The starting design was a 91-residue minibinder modelled against a bacterial glyoxalase. It lay with its third and fifth helices across a patch of the target's strands and neighbouring loops, while its first helix reached one edge of the site. Nothing was measured in a laboratory: the structures were predictions, and every effect was judged from the computed interface.

Target sequence: MKKKFDKIDHIAIQVKNVKDSLNWYLKNFKCEEIYSDDTWAFLRFNNTKLALVTNIQHPPHFAILDKKINSNQKNVVKHRDNSISKYISDLDGNFIELIKYED

Starting binder sequence: QLMKELAALLKEFEKAKDPMELFKKNKDQFRYFLKEAPEHFFQVASFFMNILKKLTKEEGEEFMKTLKKMASEDNETLIDGLEKYMKRLHQ

Here is the predicted structure of the unmutated complex.
Amino acid sequence: MKKKFDKIDHIAIQVKNVKDSLNWYLKNFKCEEIYSDDTWAFLRFNNTKLALVTNIQHPPHFAILDKKINSNQKNVVKHRDNSISKYISDLDGNFIELIKYED
Amino acid sequence: QLMKELAALLKEFEKAKDPMELFKKNKDQFRYFLKEAPEHFFQVASFFMNILKKLTKEEGEEFMKTLKKMASEDNETLIDGLEKYMKRLHQ
Repeated sequence: MKKKFDKIDHIAIQVKNVKDSLNWYLKNFKCEEIYSDDTWAFLRFNNTKLALVTNIQHPPHFAILDKKINSNQKNVVKHRDNSISKYISDLDGNFIELIKYED
Repeated sequence: QLMKELAALLKEFEKAKDPMELFKKNKDQFRYFLKEAPEHFFQVASFFMNILKKLTKEEGEEFMKTLKKMASEDNETLIDGLEKYMKRLHQ
């Protein structure tokens, strides 16, 4: 029954400086850098991933894995890694990414 | 390049003494951002949220009214989220 709930693919928080924050997280937690540049970084944790983003790049958000989205749906975006995304907002204006990875 | 244009205009808004006048002067740029939003959702959403943070309640209401007139059906999720966000900013 472990896999009957939706999975959070990643959580994104805003930071002032990506490099400084990345170094802080790597020092303070057992996590692994997946990717980084001047505008964002991606860290692997056991259960999920953490994105460190600037406020110009992304709002704070999280992403849920959703196998039901497809490219025929309205407002679906294809990314370089072949994943596709759809976006929704909750009752309070928090944006949520629905994401599906392809082989 | 969209990200450079978003950053440049946001920087101008941060310096502006009259942000609503700057908005009126740049309506074509905002139409462009709305057209790009389906492909670059979070980048455009973040830009608009940063603008709304700089506005008073009354300015934000006027901004959203005008933005809704400029938007298409492809912007429905963005507009809905921004309106909810603005209400949260001002209680």

On helix 3, binder F41, F42, A45 and M49 covered a surface formed by target H58, P59, H61, Y87 and F95, while binder S46 and N50 hydrogen-bonded to the backbone of target N55. Helix 5 ran along the target from Y87 to N94, making largely polar contacts. Each round changed the working design, meaning the best one so far, and was compared with it. All mutations were in the binder.

Round 1 made F41Y+E73L. Binder F41 had rested against target Y87 and F95, and binder E73, in a loop, had formed a salt bridge with target K74. The pair was predicted to be strongly deleterious, and no reliable complex emerged. A hydroxyl may have been unwelcome among the aromatic rings, or the salt bridge may have been missed; this round could not separate the two.

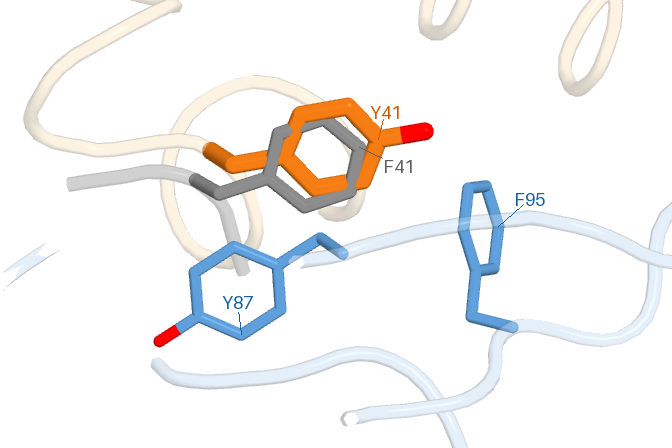
F41Y beside target Y87 and F95, with the old side chain in gray, the new one in orange and the target's residues in blue. The close-ups each come from a single predicted structure, whose polar contacts are dashed; only those that persist from model to model count as bonds in the text.

In round 2, M49A+K84Y replaced a methionine that lay on target P59 and F95, and a lysine that bonded to the backbone of target D90 and touched L91 and G93. The variant was predicted to bind far worse and could not be placed with confidence. Lost hydrophobic bulk on one helix and a rigid ring on the other were both plausible causes.

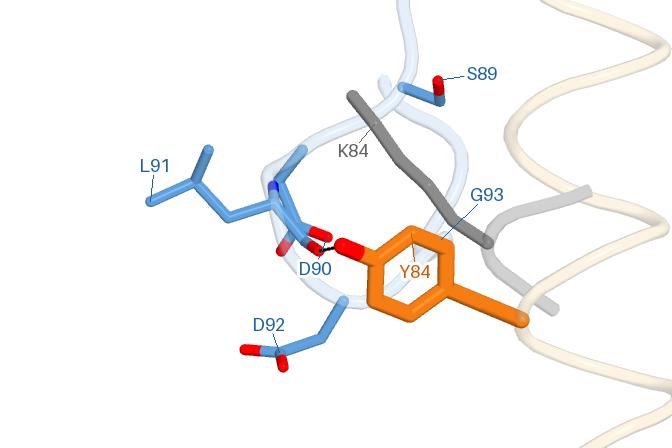
K84Y with the target stretch from S89 to G93.

Round 3 combined S46G+R88E. Besides its bond to target N55, the serine had contacted target H58 and P59; the arginine had hydrogen-bonded to target N94 and the D92 backbone. This design was predicted to bind worse. Binder G46 only grazed target P59, and binder E88 put a negative charge next to target D92. Charge repulsion and a helix loosened by glycine could each have contributed, apparently outweighing new contacts from binder Q43 and T77.

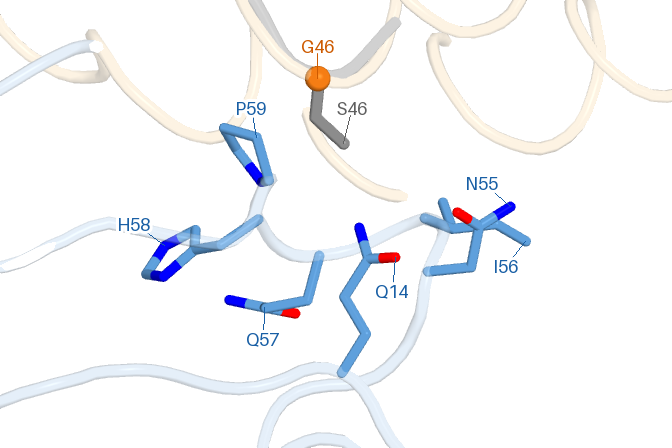
S46G near the target loop from N55 to P59.

F41V+R88H, in round 4, exchanged the phenylalanine on target Y87 and F95 and the arginine that reached target D92 and N94. The predicted effect was severely deleterious, leaving no dependable pose. Both replacements were shorter, so either might have fallen short of its partners.

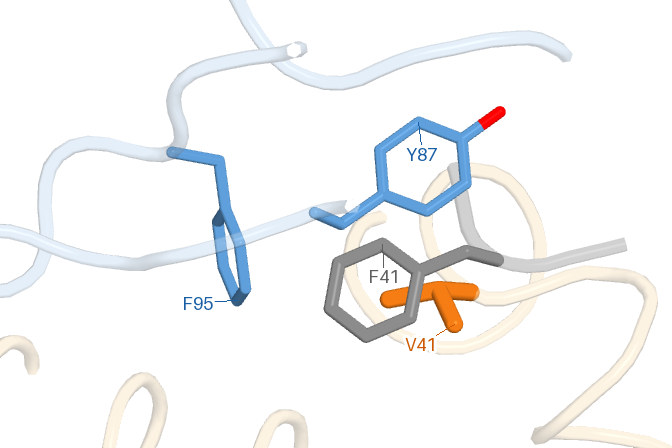
F41V with target Y87 and F95.

Round 5 introduced T77V alone, at a helix 5 position that had touched target Y87 and I88. The mutation was predicted to be beneficial and entered the working design. The valine kept only the contact with target I88. Exchanging a hydroxyl for a methyl group preserved the branched shape and probably gave that isoleucine a better-matched, nonpolar neighbour.

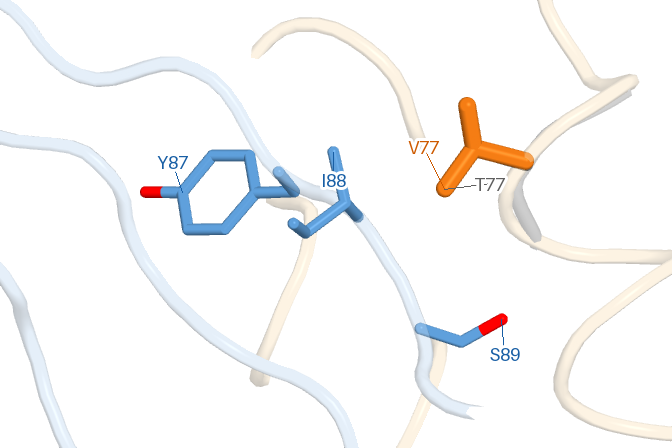
T77V alongside target Y87, I88 and S89.

Round 6 paired A7L+F41N, changing an alanine on helix 1 that had met target I56 and the ring that lay on target Y87 and F95. Predicted binding was much worse, with no credible arrangement of the two chains. A small polar amide seemed a poor substitute on an aromatic surface, though the larger leucine could also have interfered.

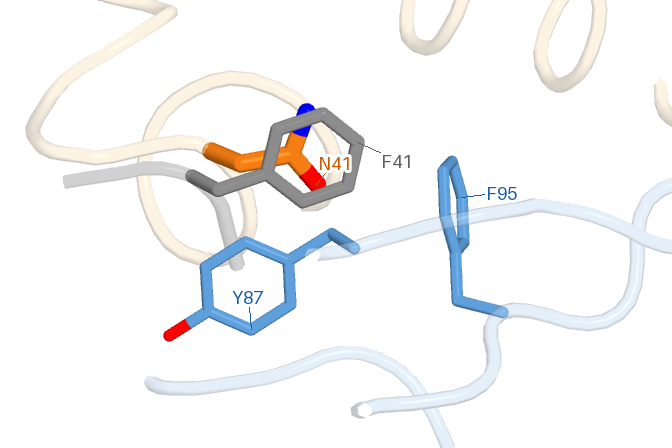
F41N next to target Y87 and F95.

In round 7, Y85N replaced a helix 5 tyrosine that only brushed target D92 and G93. It was predicted to be deleterious. The asparagine settled against target G93 and bonded to its backbone, but binder S46 and M49 lost contact with target P59, and binder K84 lost a hydrogen bond to target S89. The tyrosine may have helped hold the helices in position, a role that its own sparse contacts would not reveal.

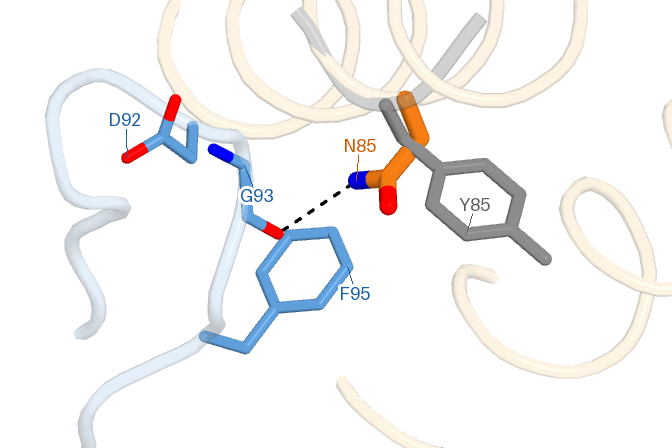
Y85N with target D92, G93 and F95.

Round 8 tested F42I+G81A. Binder F42 had spanned target H58, P59, H61, Y87 and E97, while binder G81 lay just within reach of target S89, G93 and F95. The combination was predicted to bind far worse, and its placement was uncertain. A branched isoleucine might have fitted the site poorly, or the added methyl at position 81 might have crowded a close approach.

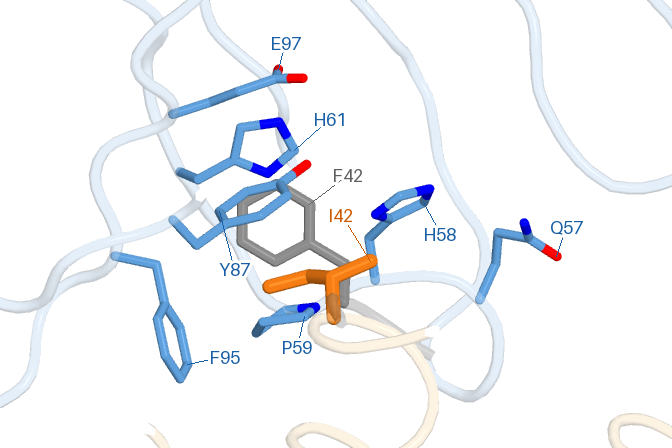
F42I among target H58, P59, H61, Y87, F95 and E97.

E73D, in round 9, shortened the acid paired with target K74. The change was predicted to be neutral and was not kept. The aspartate made only glancing contact with target K74 and N75, but binder E76 took up the salt bridge, which may have compensated.

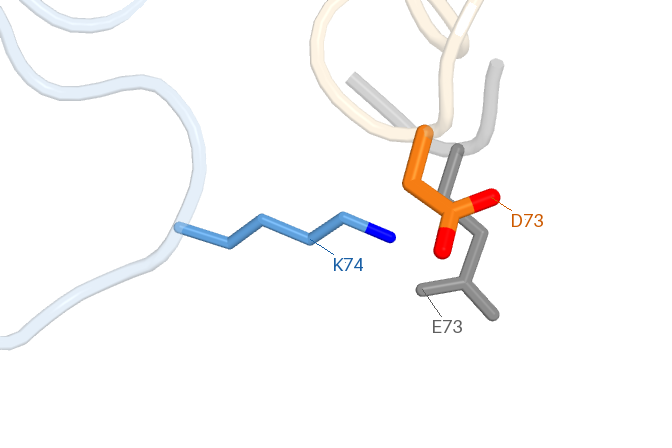
E73D and target K74.

Round 10 brought F42Y+D80S, altering the ring between target H58, P59, H61, Y87 and E97 and an aspartate that had hydrogen-bonded to target S89. Together they were predicted to be strongly deleterious. The tyrosine retained the old contacts, added target F95 and bonded to the E97 backbone, whereas the serine scarcely reached S89. The lost bond to that residue was one possible cause, and an awkward fit of the larger ring another.

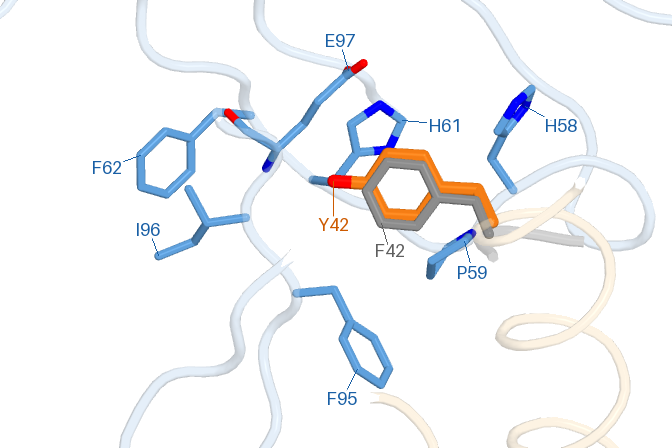
F42Y with target H58, P59, H61, F95 and E97.

In round 11, F41D+L78Y changed the partner of target Y87 and F95 along with a leucine at the fringe of F95. The variant was predicted to bind far worse, and the chains found no convincing pose. Burying a carboxylate against aromatic rings would be costly, and the tyrosine might have added crowding. Every replacement of binder F41 had now fared badly, although always in company with another mutation.

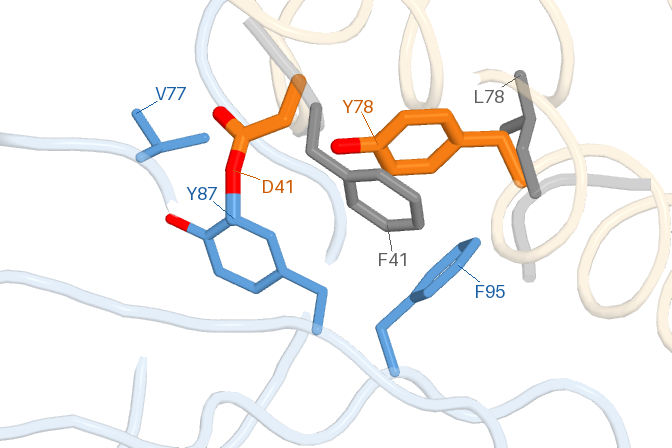
F41D+L78Y near target V77, Y87 and F95.

Round 12 isolated F42Y, at the phenylalanine bordered by target H58, P59, H61, Y87 and E97. On its own it was predicted to bind worse. The tyrosine again reached target F95 and the E97 backbone, while binder S46 slipped off target P59. The hydroxyl may have shifted the helix or cost more to bury than its bond repaid. Since round 10 had been worse still, D80S had probably carried a penalty of its own there.

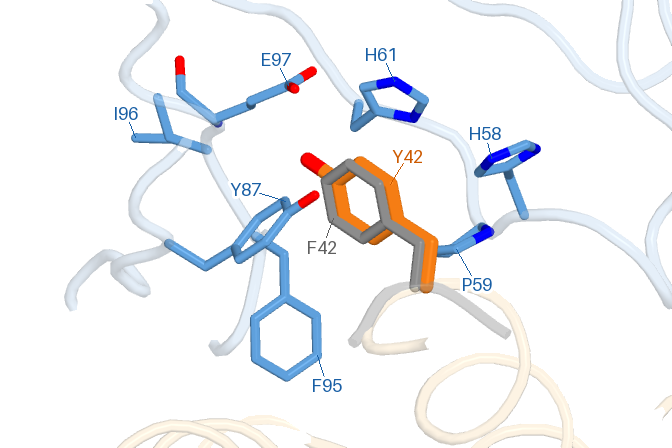
F42Y surrounded by target H58, P59, H61, Y87, F95 and E97.

Round 13 made F42M+S46A, replacing that same phenylalanine and the serine that bonded to target N55 beside H58 and P59. The pair was predicted to be beneficial and was carried forward. The methionine kept target H58, P59, H61 and Y87 and traded E97 for F95; the alanine stayed against H58 and P59 without the hydrogen bond. A flexible, unbranched side chain may have followed this uneven surface more closely, and alanine favors a helix, but neither mutation could be credited alone.

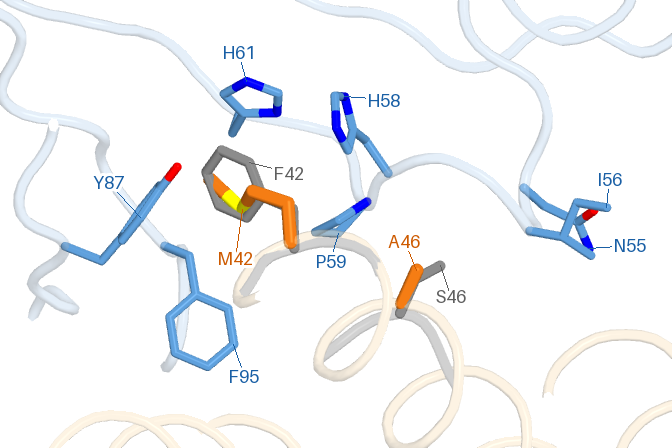
F42M+S46A with target N55, H58, P59, H61, Y87 and F95.

In round 14, E73A removed the acid that by then made only marginal contact with target K74. The prediction was neutral, and the working design stayed as it was. The alanine had no lasting partner on the target. Together with E73D, this suggested that the position contributed little, and that F41Y had been the likelier problem in round 1.

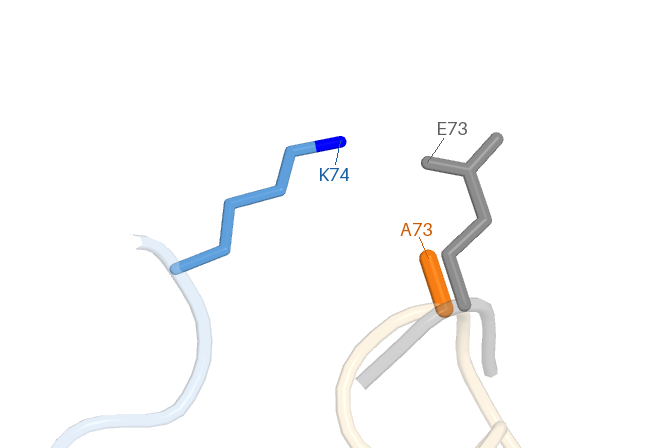
E73A near target K74.

Round 15 joined Q43E+M49I on helix 3, where the glutamine had touched target Q57 and the methionine target P59 and F95. The result was predicted to bind better and became the working design. The glutamate lay against target H58 and hydrogen-bonded to it, the isoleucine kept the methionine's partners, and binder L82 came into contact with target F95. A carboxylate suits a histidine donor, and a stiffer hydrophobic side chain may have firmed up the packing; their separate shares remained unknown.

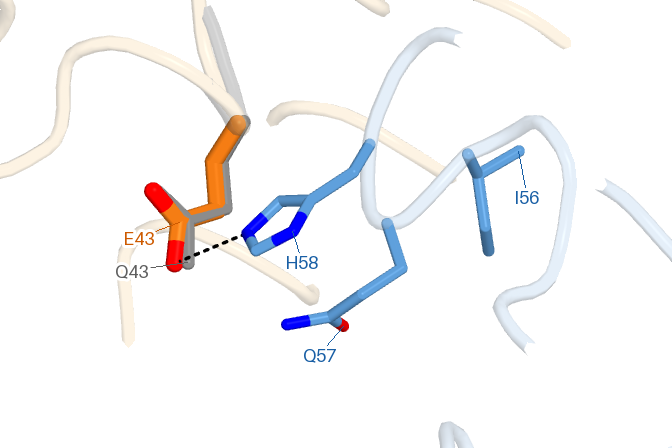
Q43E with target I56, Q57 and H58.

A7E+K84N followed in round 16. The alanine had been at the edge of target I56, while the lysine had bonded to target S89 and the D90 backbone and leaned on D90 and L91. The pair was predicted to be neutral and was set aside. The glutamate rested on target I56, and the asparagine met target L91 and D92 without those bonds. Either the bonds mattered little or the new contacts offset their loss.

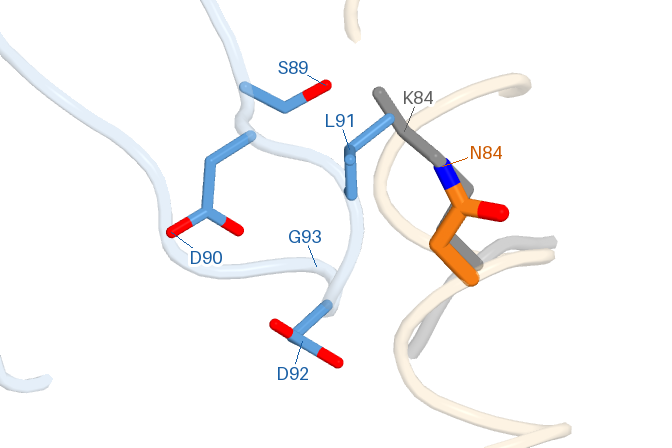
K84N beside the target stretch from S89 to G93.

Round 17 tried M3I+L78R, at a methionine touching target Q57 and the leucine bordering target F95. Binding was predicted to be much worse. The isoleucine lost steady contact with the target, and the arginine only skimmed F95. Binder L82 came away from that ring, and binder D80 replaced K84 as the partner of target S89. A charge in this hydrophobic neighbourhood may have displaced helix 5, though the change on helix 1 could also have counted.

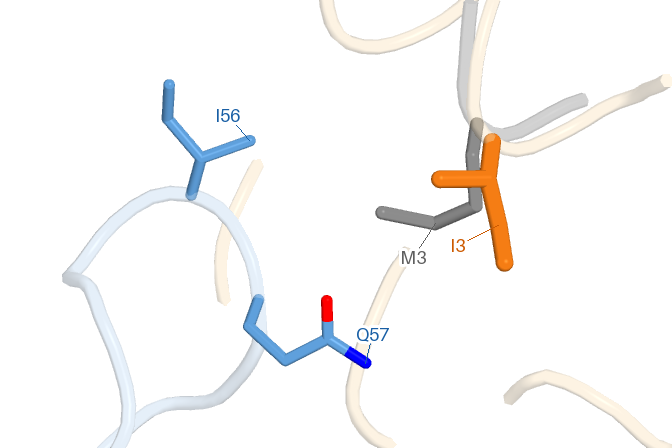
M3I near target I56 and Q57.

In round 18, K27L+Y32G changed two helix 2 residues that had no persistent contact with the target. The predicted effect was neutral, and the pair was not adopted. The replacements also stayed clear of the target, consistent with this helix lying outside the interface.

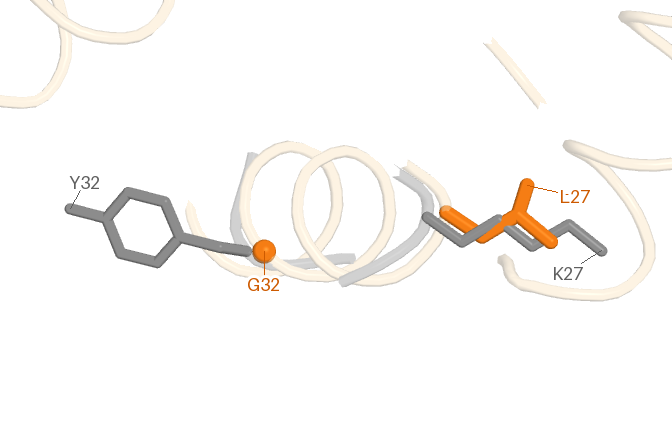
K27L+Y32G, with no target residue close enough to be drawn.

The best design overall was therefore the one from round 15, carrying F42M+Q43E+S46A+M49I+T77V. It was predicted to bind far better than the starting design, with a confidently modelled interface.

Final binder sequence: QLMKELAALLKEFEKAKDPMELFKKNKDQFRYFLKEAPEHFMEVAAFFINILKKLTKEEGEEFMKTLKKMASEDNEVLIDGLEKYMKRLHQ

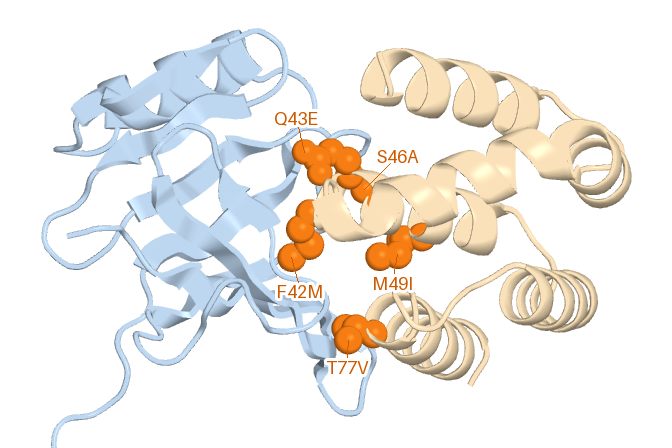
The whole final complex, with the target in pale blue, the binder in pale orange and the side chains that differ from the start as orange spheres.

Taken together, the predictions favored nonpolar cover for target P59, Y87 and F95. In the binder this meant phenylalanine at 41, methionine at 42, isoleucine at 49 and leucine at 82, with small alanines at 45 and 46, and valine at 77 against target I88. Polar partners lay around that core: binder E43 for target H58, binder N50 for the N55 backbone, and binder R88 for D92 and N94. Binder K84 bonded to target S89 and D90 but appeared replaceable, as did E73, while Y85 seemed worth keeping despite its slight contact.

The clearest predicted liabilities, each tested alone, were tyrosine at binder position 42 and asparagine at 85. Evidence from paired mutations also argued against replacing binder F41, shrinking position 49 to alanine, putting a charged or bulkier residue at 78, or placing an acid beside target D92. An added hydrogen bond was no guarantee of better predicted binding, and the modelled target seemed to reward well-fitted hydrophobic packing above all.